The target is a Tll0287-like domain-containing protein from Campylobacterota.

Target sequence: MKLLHSMALLTLTTTLLMATPGDEQEKHIQRTVDLGKSSATLLLQTLGKNMKANMKSGGVMNALNFCSQEAFTLTDKVNTQLEKGVEVKRISLKYRNPANAPQGNEIKILNSFENLKNENVILPKFLVEYVDASTYKYYQPIVIDNAVCLKCHGNVSENPELQKAIAEKYPMDKATGYKMNDVRGAVVVTVKH

Starting nanobody (VHH), numbered sequentially along the chain: DVQLVESGGGLVQPGGSLRLSCVASGFTFINYKMGWVRQAPGKGLEWVSEIMGKVLILYADSVKGRFAISRDNAKNTLYLQMNRLKPEDTAVYYCARGEYGSIEFDYAGQGTQVTVSS

Structure prediction before any mutation:
Amino acid sequence: MKLLHSMALLTLTTTLLMATPGDEQEKHIQRTVDLGKSSATLLLQTLGKNMKANMKSGGVMNALNFCSQEAFTLTDKVNTQLEKGVEVKRISLKYRNPANAPQGNEIKILNSFENLKNENVILPKFLVEYVDASTYKYYQPIVIDNAVCLKCHGNVSENPELQKAIAEKYPMDKATGYKMNDVRGAVVVTVKH
Amino acid sequence: DVQLVESGGGLVQPGGSLRLSCVASGFTFINYKMGWVRQAPGKGLEWVSEIMGKVLILYADSVKGRFAISRDNAKNTLYLQMNRLKPEDTAVYYCARGEYGSIEFDYAGQGTQVTVSS
Repeated sequence: MKLLHSMALLTLTTTLLMATPGDEQEKHIQRTVDLGKSSATLLLQTLGKNMKANMKSGGVMNALNFCSQEAFTLTDKVNTQLEKGVEVKRISLKYRNPANAPQGNEIKILNSFENLKNENVILPKFLVEYVDASTYKYYQPIVIDNAVCLKCHGNVSENPELQKAIAEKYPMDKATGYKMNDVRGAVVVTVKH
Repeated sequence: DVQLVESGGGLVQPGGSLRLSCVASGFTFINYKMGWVRQAPGKGLEWVSEIMGKVLILYADSVKGRFAISRDNAKNTLYLQMNRLKPEDTAVYYCARGEYGSIEFDYAGQGTQVTVSS
């Protein structure tokens, strides 16, 4: 009868020391959301401000030149401003630039956003993907929410100069024919823990 | 605790230059936008400039072309280079922190006095 008291004390101590896995995941999720929101905002504001300035100064043709020449340089620059282990990019099923092509499970997440929209579900502001114990992904849908987006992404058939310029700069372009409230793509933030 | 400590203020003649510094602690500096606000004697707070990472920089029209904001993320330090100073630039200058996506700042320092006078 004295052996049971010693085993119970050892098991209680061990159980208390091993009660952290659920707490760790919750901390990783919260950190992923916080970094996802901040990183996605920095990218979208940086690109959006520069796109707006180019549109204002030189119209749709200047905006297209920005997309072909500066947007990826600015995206790389934004990534140098994030904490170590954090990376941001834009993805789309209908990408204009191949560098925005989704990979692996990202395709399934984009399809899920489109499926939700097709069922008249109000899209979530973000999703979090568990990749492994140390890697999580934050996804923020990009929705066509104003008419200016449709100048390059809508029906471009009545603008032959624009149509020609898109074909020359983006020979693999898939990013026309959008309508208001369509899912354009997503911002993806990868967070290493 | 969030701390923002400004320095580099002083008395300068019109047309002169000053460089303000702000040392930040108590938060992960690179995850936040940083900026400067000022308060002239008997006036309200005026937004001067802000910097998001090192990739997006904004200025009030009254300081464009004269002031340059920058940050050193390794030193947790924000800077404001002020050139061609005018009497109208006389104010207490506050270093400020904000979340990305917010219009407002959520913390400010104690401020540093800048006086532009002959």

Every structure here is a model, and every statement about binding is a prediction drawn from that modeling rather than a measurement.

What happens when the starting nanobody takes K54S/Y100V? Computed binding goes down, so the start remains the working design. Binder K54 rests against target Q81 and makes a backbone hydrogen bond with it, while binder Y100 covers S38, T41 and L42 on a target helix. The mutant has no reliable pose. Both new side chains are smaller and may leave surface uncovered, but either could be responsible.

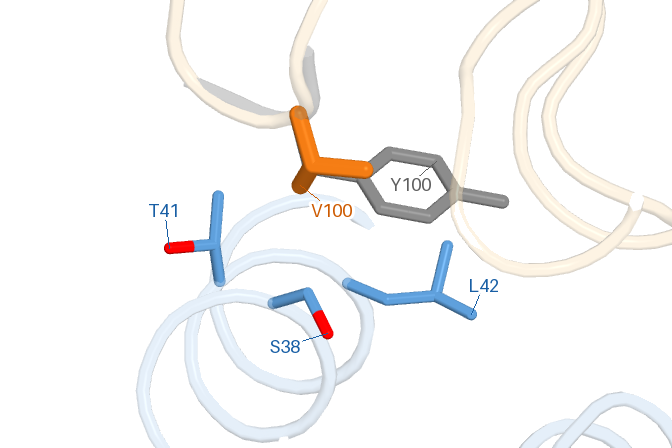
Y100V is overlaid on the earlier pose, with the old side chain in gray, the new one in orange, and target S38, T41 and L42 in blue. Each close-up shows one of several predicted models, with close polar atoms joined by dashes; some don't hold up in repeat predictions, and the text doesn't count them.

How do two positive charges, V55R/L58K, fare? They lower computed binding and are dropped. Binder V55 nestles among target L42, T46, K77 and V78, and binder L58 leans on target K49. The model cannot place the mutant with confidence, but each mutation would replace hydrophobic packing with a positive charge beside a target lysine, a plausible source of repulsion.

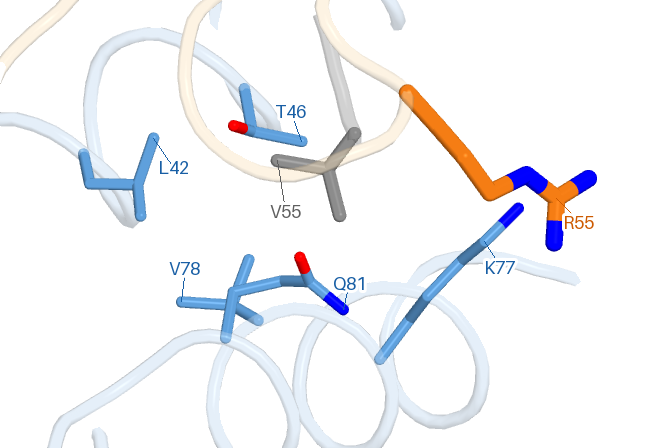
V55R is overlaid on the earlier pose among target L42, T46, K77, V78 and Q81.

What does I30R do on its own? Computed binding falls, and isoleucine stays. Binder I30 lies against E83 in a target loop, where an arginine might be expected to form a salt bridge. No dependable pose emerges to support that idea. A nearby opposite charge is apparently not enough to replace the isoleucine's packing.

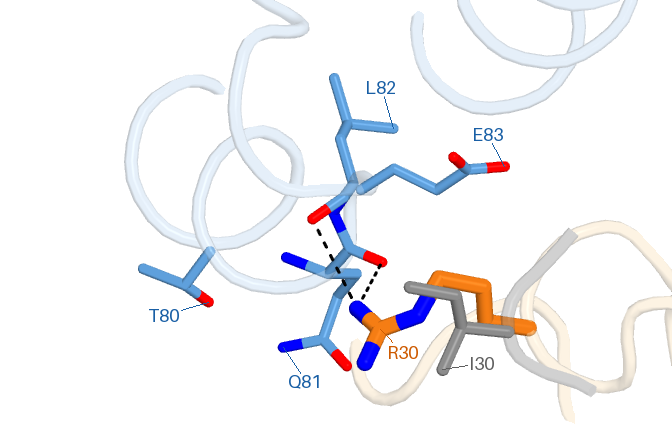
I30R is shown beside target T80, Q81, L82 and E83.

What about the neighboring mutation N31Y? This design also has lower computed binding and is set aside. Binder N31 hydrogen bonds to target E83. Tyrosine can donate a hydrogen bond too, but its hydroxyl sits much farther from the backbone and may miss that partner. The mutant's placement is too uncertain to confirm this.

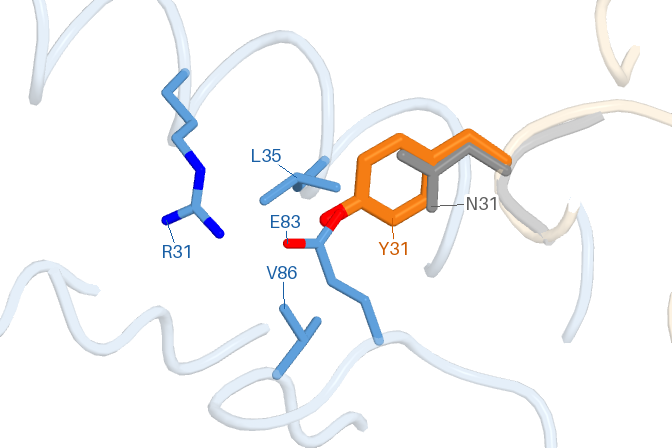
N31Y is superimposed on the earlier pose near the target's R31, L35, E83 and V86.

Where does N31R/V55L lead? Computed binding drops, leaving the working design unchanged. The pair alters both the hydrogen bond donor to target E83 and the valine seated among target L42, T46, K77 and V78. Leucine is still hydrophobic, but it is longer and branches differently. Shape may matter here, though without a settled pose or a separate test, the arginine is just as suspect.

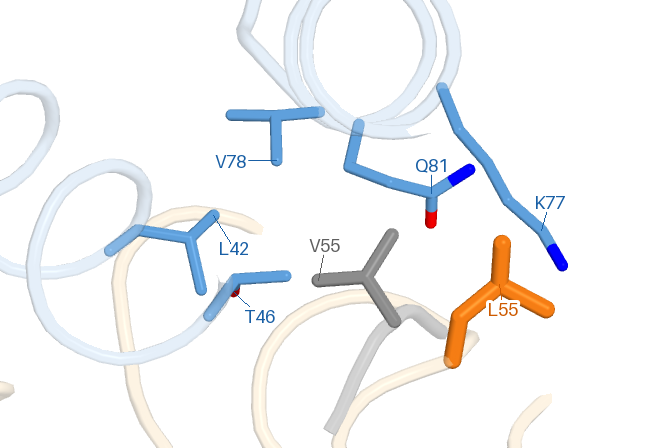
V55L is laid onto the earlier pose with target L42, T46, K77, V78 and Q81.

How does the interface respond to L56N/Y100F? Computed binding goes down, and neither mutation is kept. Binder L56 lies along target Q45 and K49, whose carbon chains may suit leucine better than a polar asparagine. Phenylalanine retains the ring that faces target S38, T41 and L42 but lacks the hydroxyl. The design has no trustworthy pose, and the two effects cannot be separated.

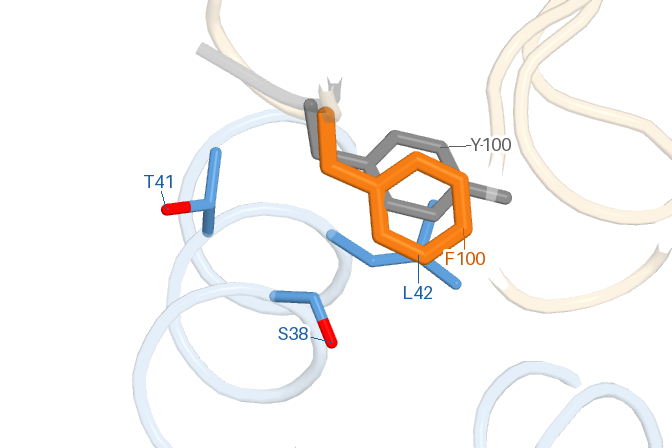
Y100F is overlaid on the earlier pose beside target S38, T41 and L42.

What comes of K54N? Computed binding goes up, and this becomes the working design. Binder N54 preserves the backbone hydrogen bond with target Q81 and adds another hydrogen bond to the same residue, in place of the lysine's packing. Binder I30 now touches Q81 as well. The amides of asparagine and glutamine can each donate and accept hydrogen bonds, which probably makes them good partners here.

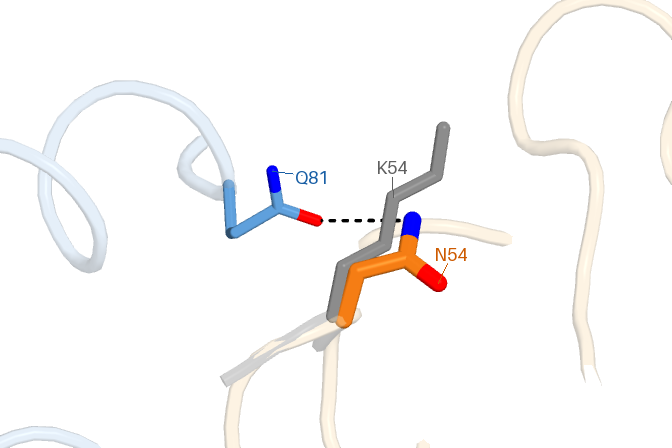
K54N is shown next to target Q81.

What does adding M52W/G101T do? Computed binding rises sharply, and both mutations join K54N in the working design. Binder M52 only grazes target L42 and Q45, whereas W52 presses against T41, L42 and Q45. Binder G101 just brushes target T41, while T101 settles against K37. The broad indole ring and the added threonine side chain likely fill space along this helix, though the gain belongs to the pair.

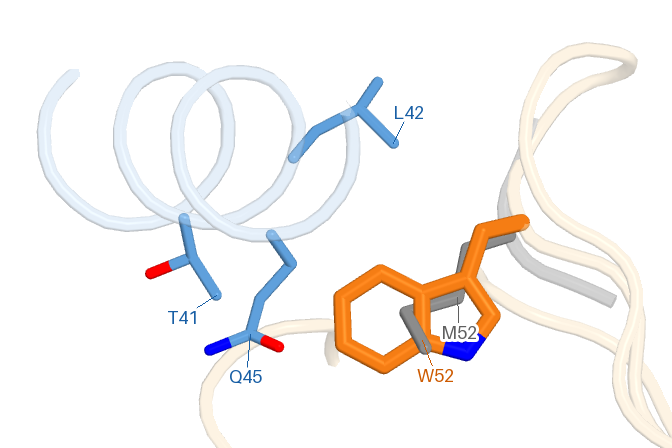
M52W is shown with target T41, L42 and Q45.

How does Y100L compare? It brings computed binding down, so tyrosine stays. Where binder Y100 spans target S38, T41 and L42, the leucine reaches only S38. This single mutation suggests that being hydrophobic is not sufficient at position 100, and that tyrosine's reach and flat face help it bridge a turn of the helix.

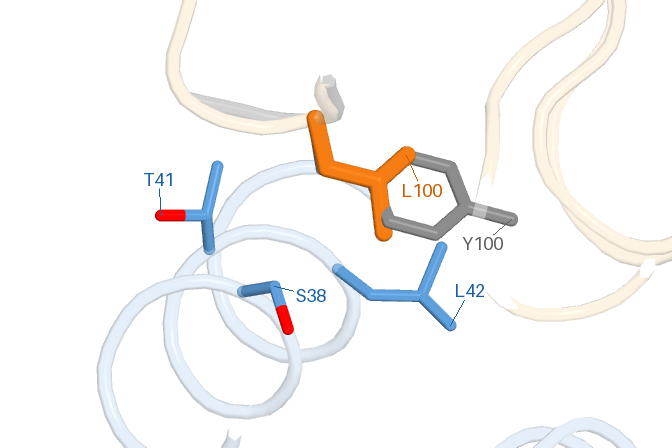
Y100L is shown beside target S38, T41 and L42.

What is the effect of W52Q/G53N? Computed binding falls steeply, and the pair is discarded. Glutamine gives up the ring that covers target T41, L42 and Q45. Binder G53 only skims target Q81, but a side chain there could crowd the interface or restrict the loop's backbone. Both explanations are tentative, since the model finds no convincing arrangement.

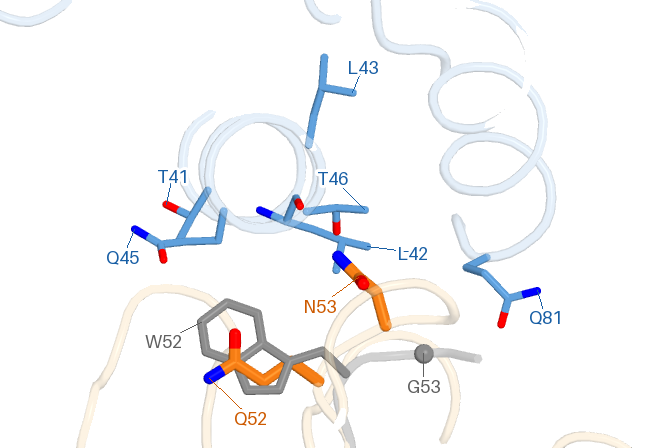
W52Q/G53N is superimposed on the earlier pose with target T41, L42, L43, Q45, T46 and Q81.

And V55Y/Y100N? The result is a large drop in computed binding, so the working design stands. With no reliable pose, we can only infer why. Tyrosine may be too bulky for the valine's seat among target L42, T46, K77 and V78, while asparagine is probably too short to cover target S38, T41 and L42.

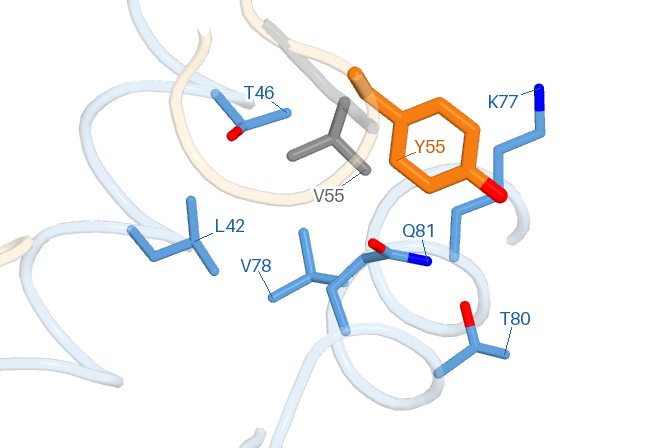
V55Y is laid onto the earlier pose among target L42, T46, K77, V78, T80 and Q81.

What follows from I30N/W52A? Computed binding goes far down, and neither mutation carries forward. Binder I30 had offered a nonpolar surface to target Q81 and E83, and W52 a much larger one to T41, L42 and Q45. The mutant cannot be positioned confidently. Both designs that remove the tryptophan do very poorly, which fits an important role for it, although each includes a second mutation.

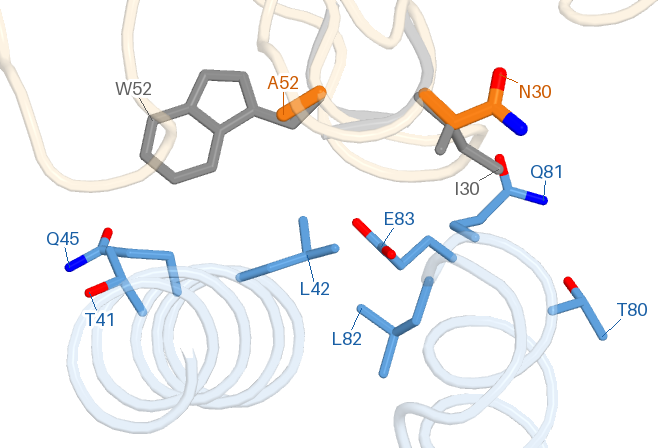
I30N/W52A is overlaid on the earlier pose with target T41, L42, Q45, T80, Q81, L82 and E83.

How does T28N/I103D turn out? Computed binding goes up, and the working design takes both mutations. Binder position 28 makes only glancing contact with target E83 as either threonine or asparagine, and position 103 has no consistent target contact before or after. The contacts do not explain this gain.

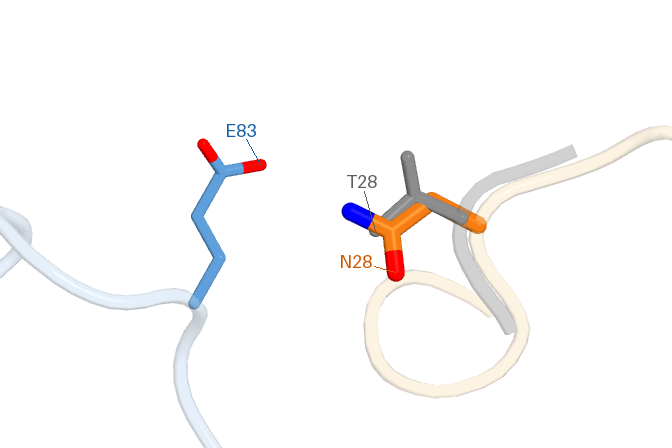
T28N is shown near target E83.

What happens with Y100R/T101W? Computed binding plunges, so both are left out. Arginine replaces the ring lying over target S38, T41 and L42, and tryptophan puts a much larger group where binder T101 meets target K37. Lost packing, charge repulsion or crowding could each contribute, but there is no firm pose to distinguish them.

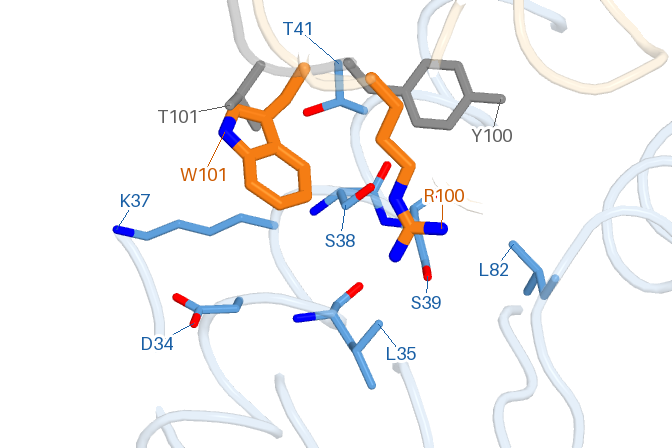
Y100R/T101W is superimposed on the earlier pose with target D34, L35, K37, S38, S39, T41 and L82.

What does I30Y change? Computed binding declines, and isoleucine is retained. Binder I30 touches target Q81 and E83, while the tyrosine keeps Q81 but trades E83 for L82. Together with the arginine and asparagine designs, this suggests that a compact, nonpolar side chain suits this spot.

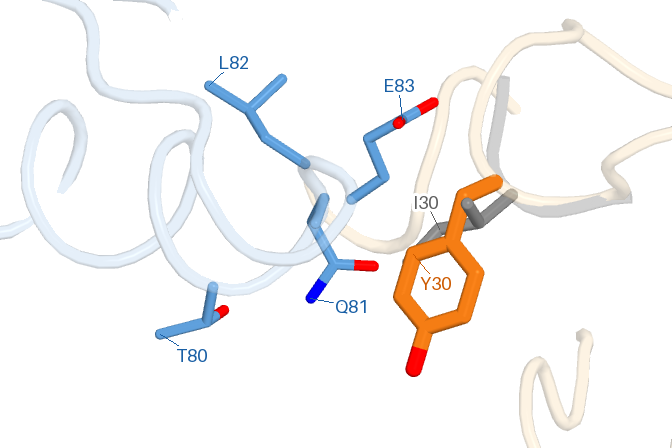
I30Y is shown beside target T80, Q81, L82 and E83.

The best design overall carries T28N/M52W/K54N/G101T/I103D. Its computed binding is far above that of the start, and its interface is modeled with confidence.

Final sequence: DVQLVESGGGLVQPGGSLRLSCVASGFNFINYKMGWVRQAPGKGLEWVSEIWGNVLILYADSVKGRFAISRDNAKNTLYLQMNRLKPEDTAVYYCARGEYTSDEFDYAGQGTQVTVSS

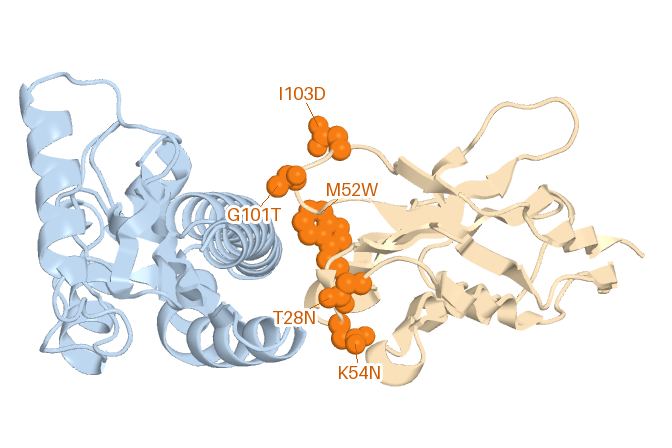
The whole final complex is shown with the target in pale blue, the binder in pale orange, and the side chains that differ from the start as orange spheres.

Against this target, the predictions favor broad coverage of the helical face running from K37 to K49. On the binder, that means tryptophan at 52 and tyrosine at 100 over target T41 and L42, threonine at 101 against target K37, and leucines at 56 and 58 along target K49. A small hydrophobic valine at 55 sits between this face and target K77 and V78, though its replacements were only tested alongside other mutations.

Around target Q81 and E83, the predictions favor short amides. Binder N54 and N73 hydrogen bond to Q81, N54 also makes backbone hydrogen bonds with target K77 and Q81, and binder N31 bonds to E83, with the compact I30 alongside. Binder N28 and D103 are favored as a pair, for no evident reason at the interface.

The predictions argue against shrinking the aromatics at 52 and 100, enlarging the side chains at 30, 31 or 55, and putting positive charges beside the target's lysines.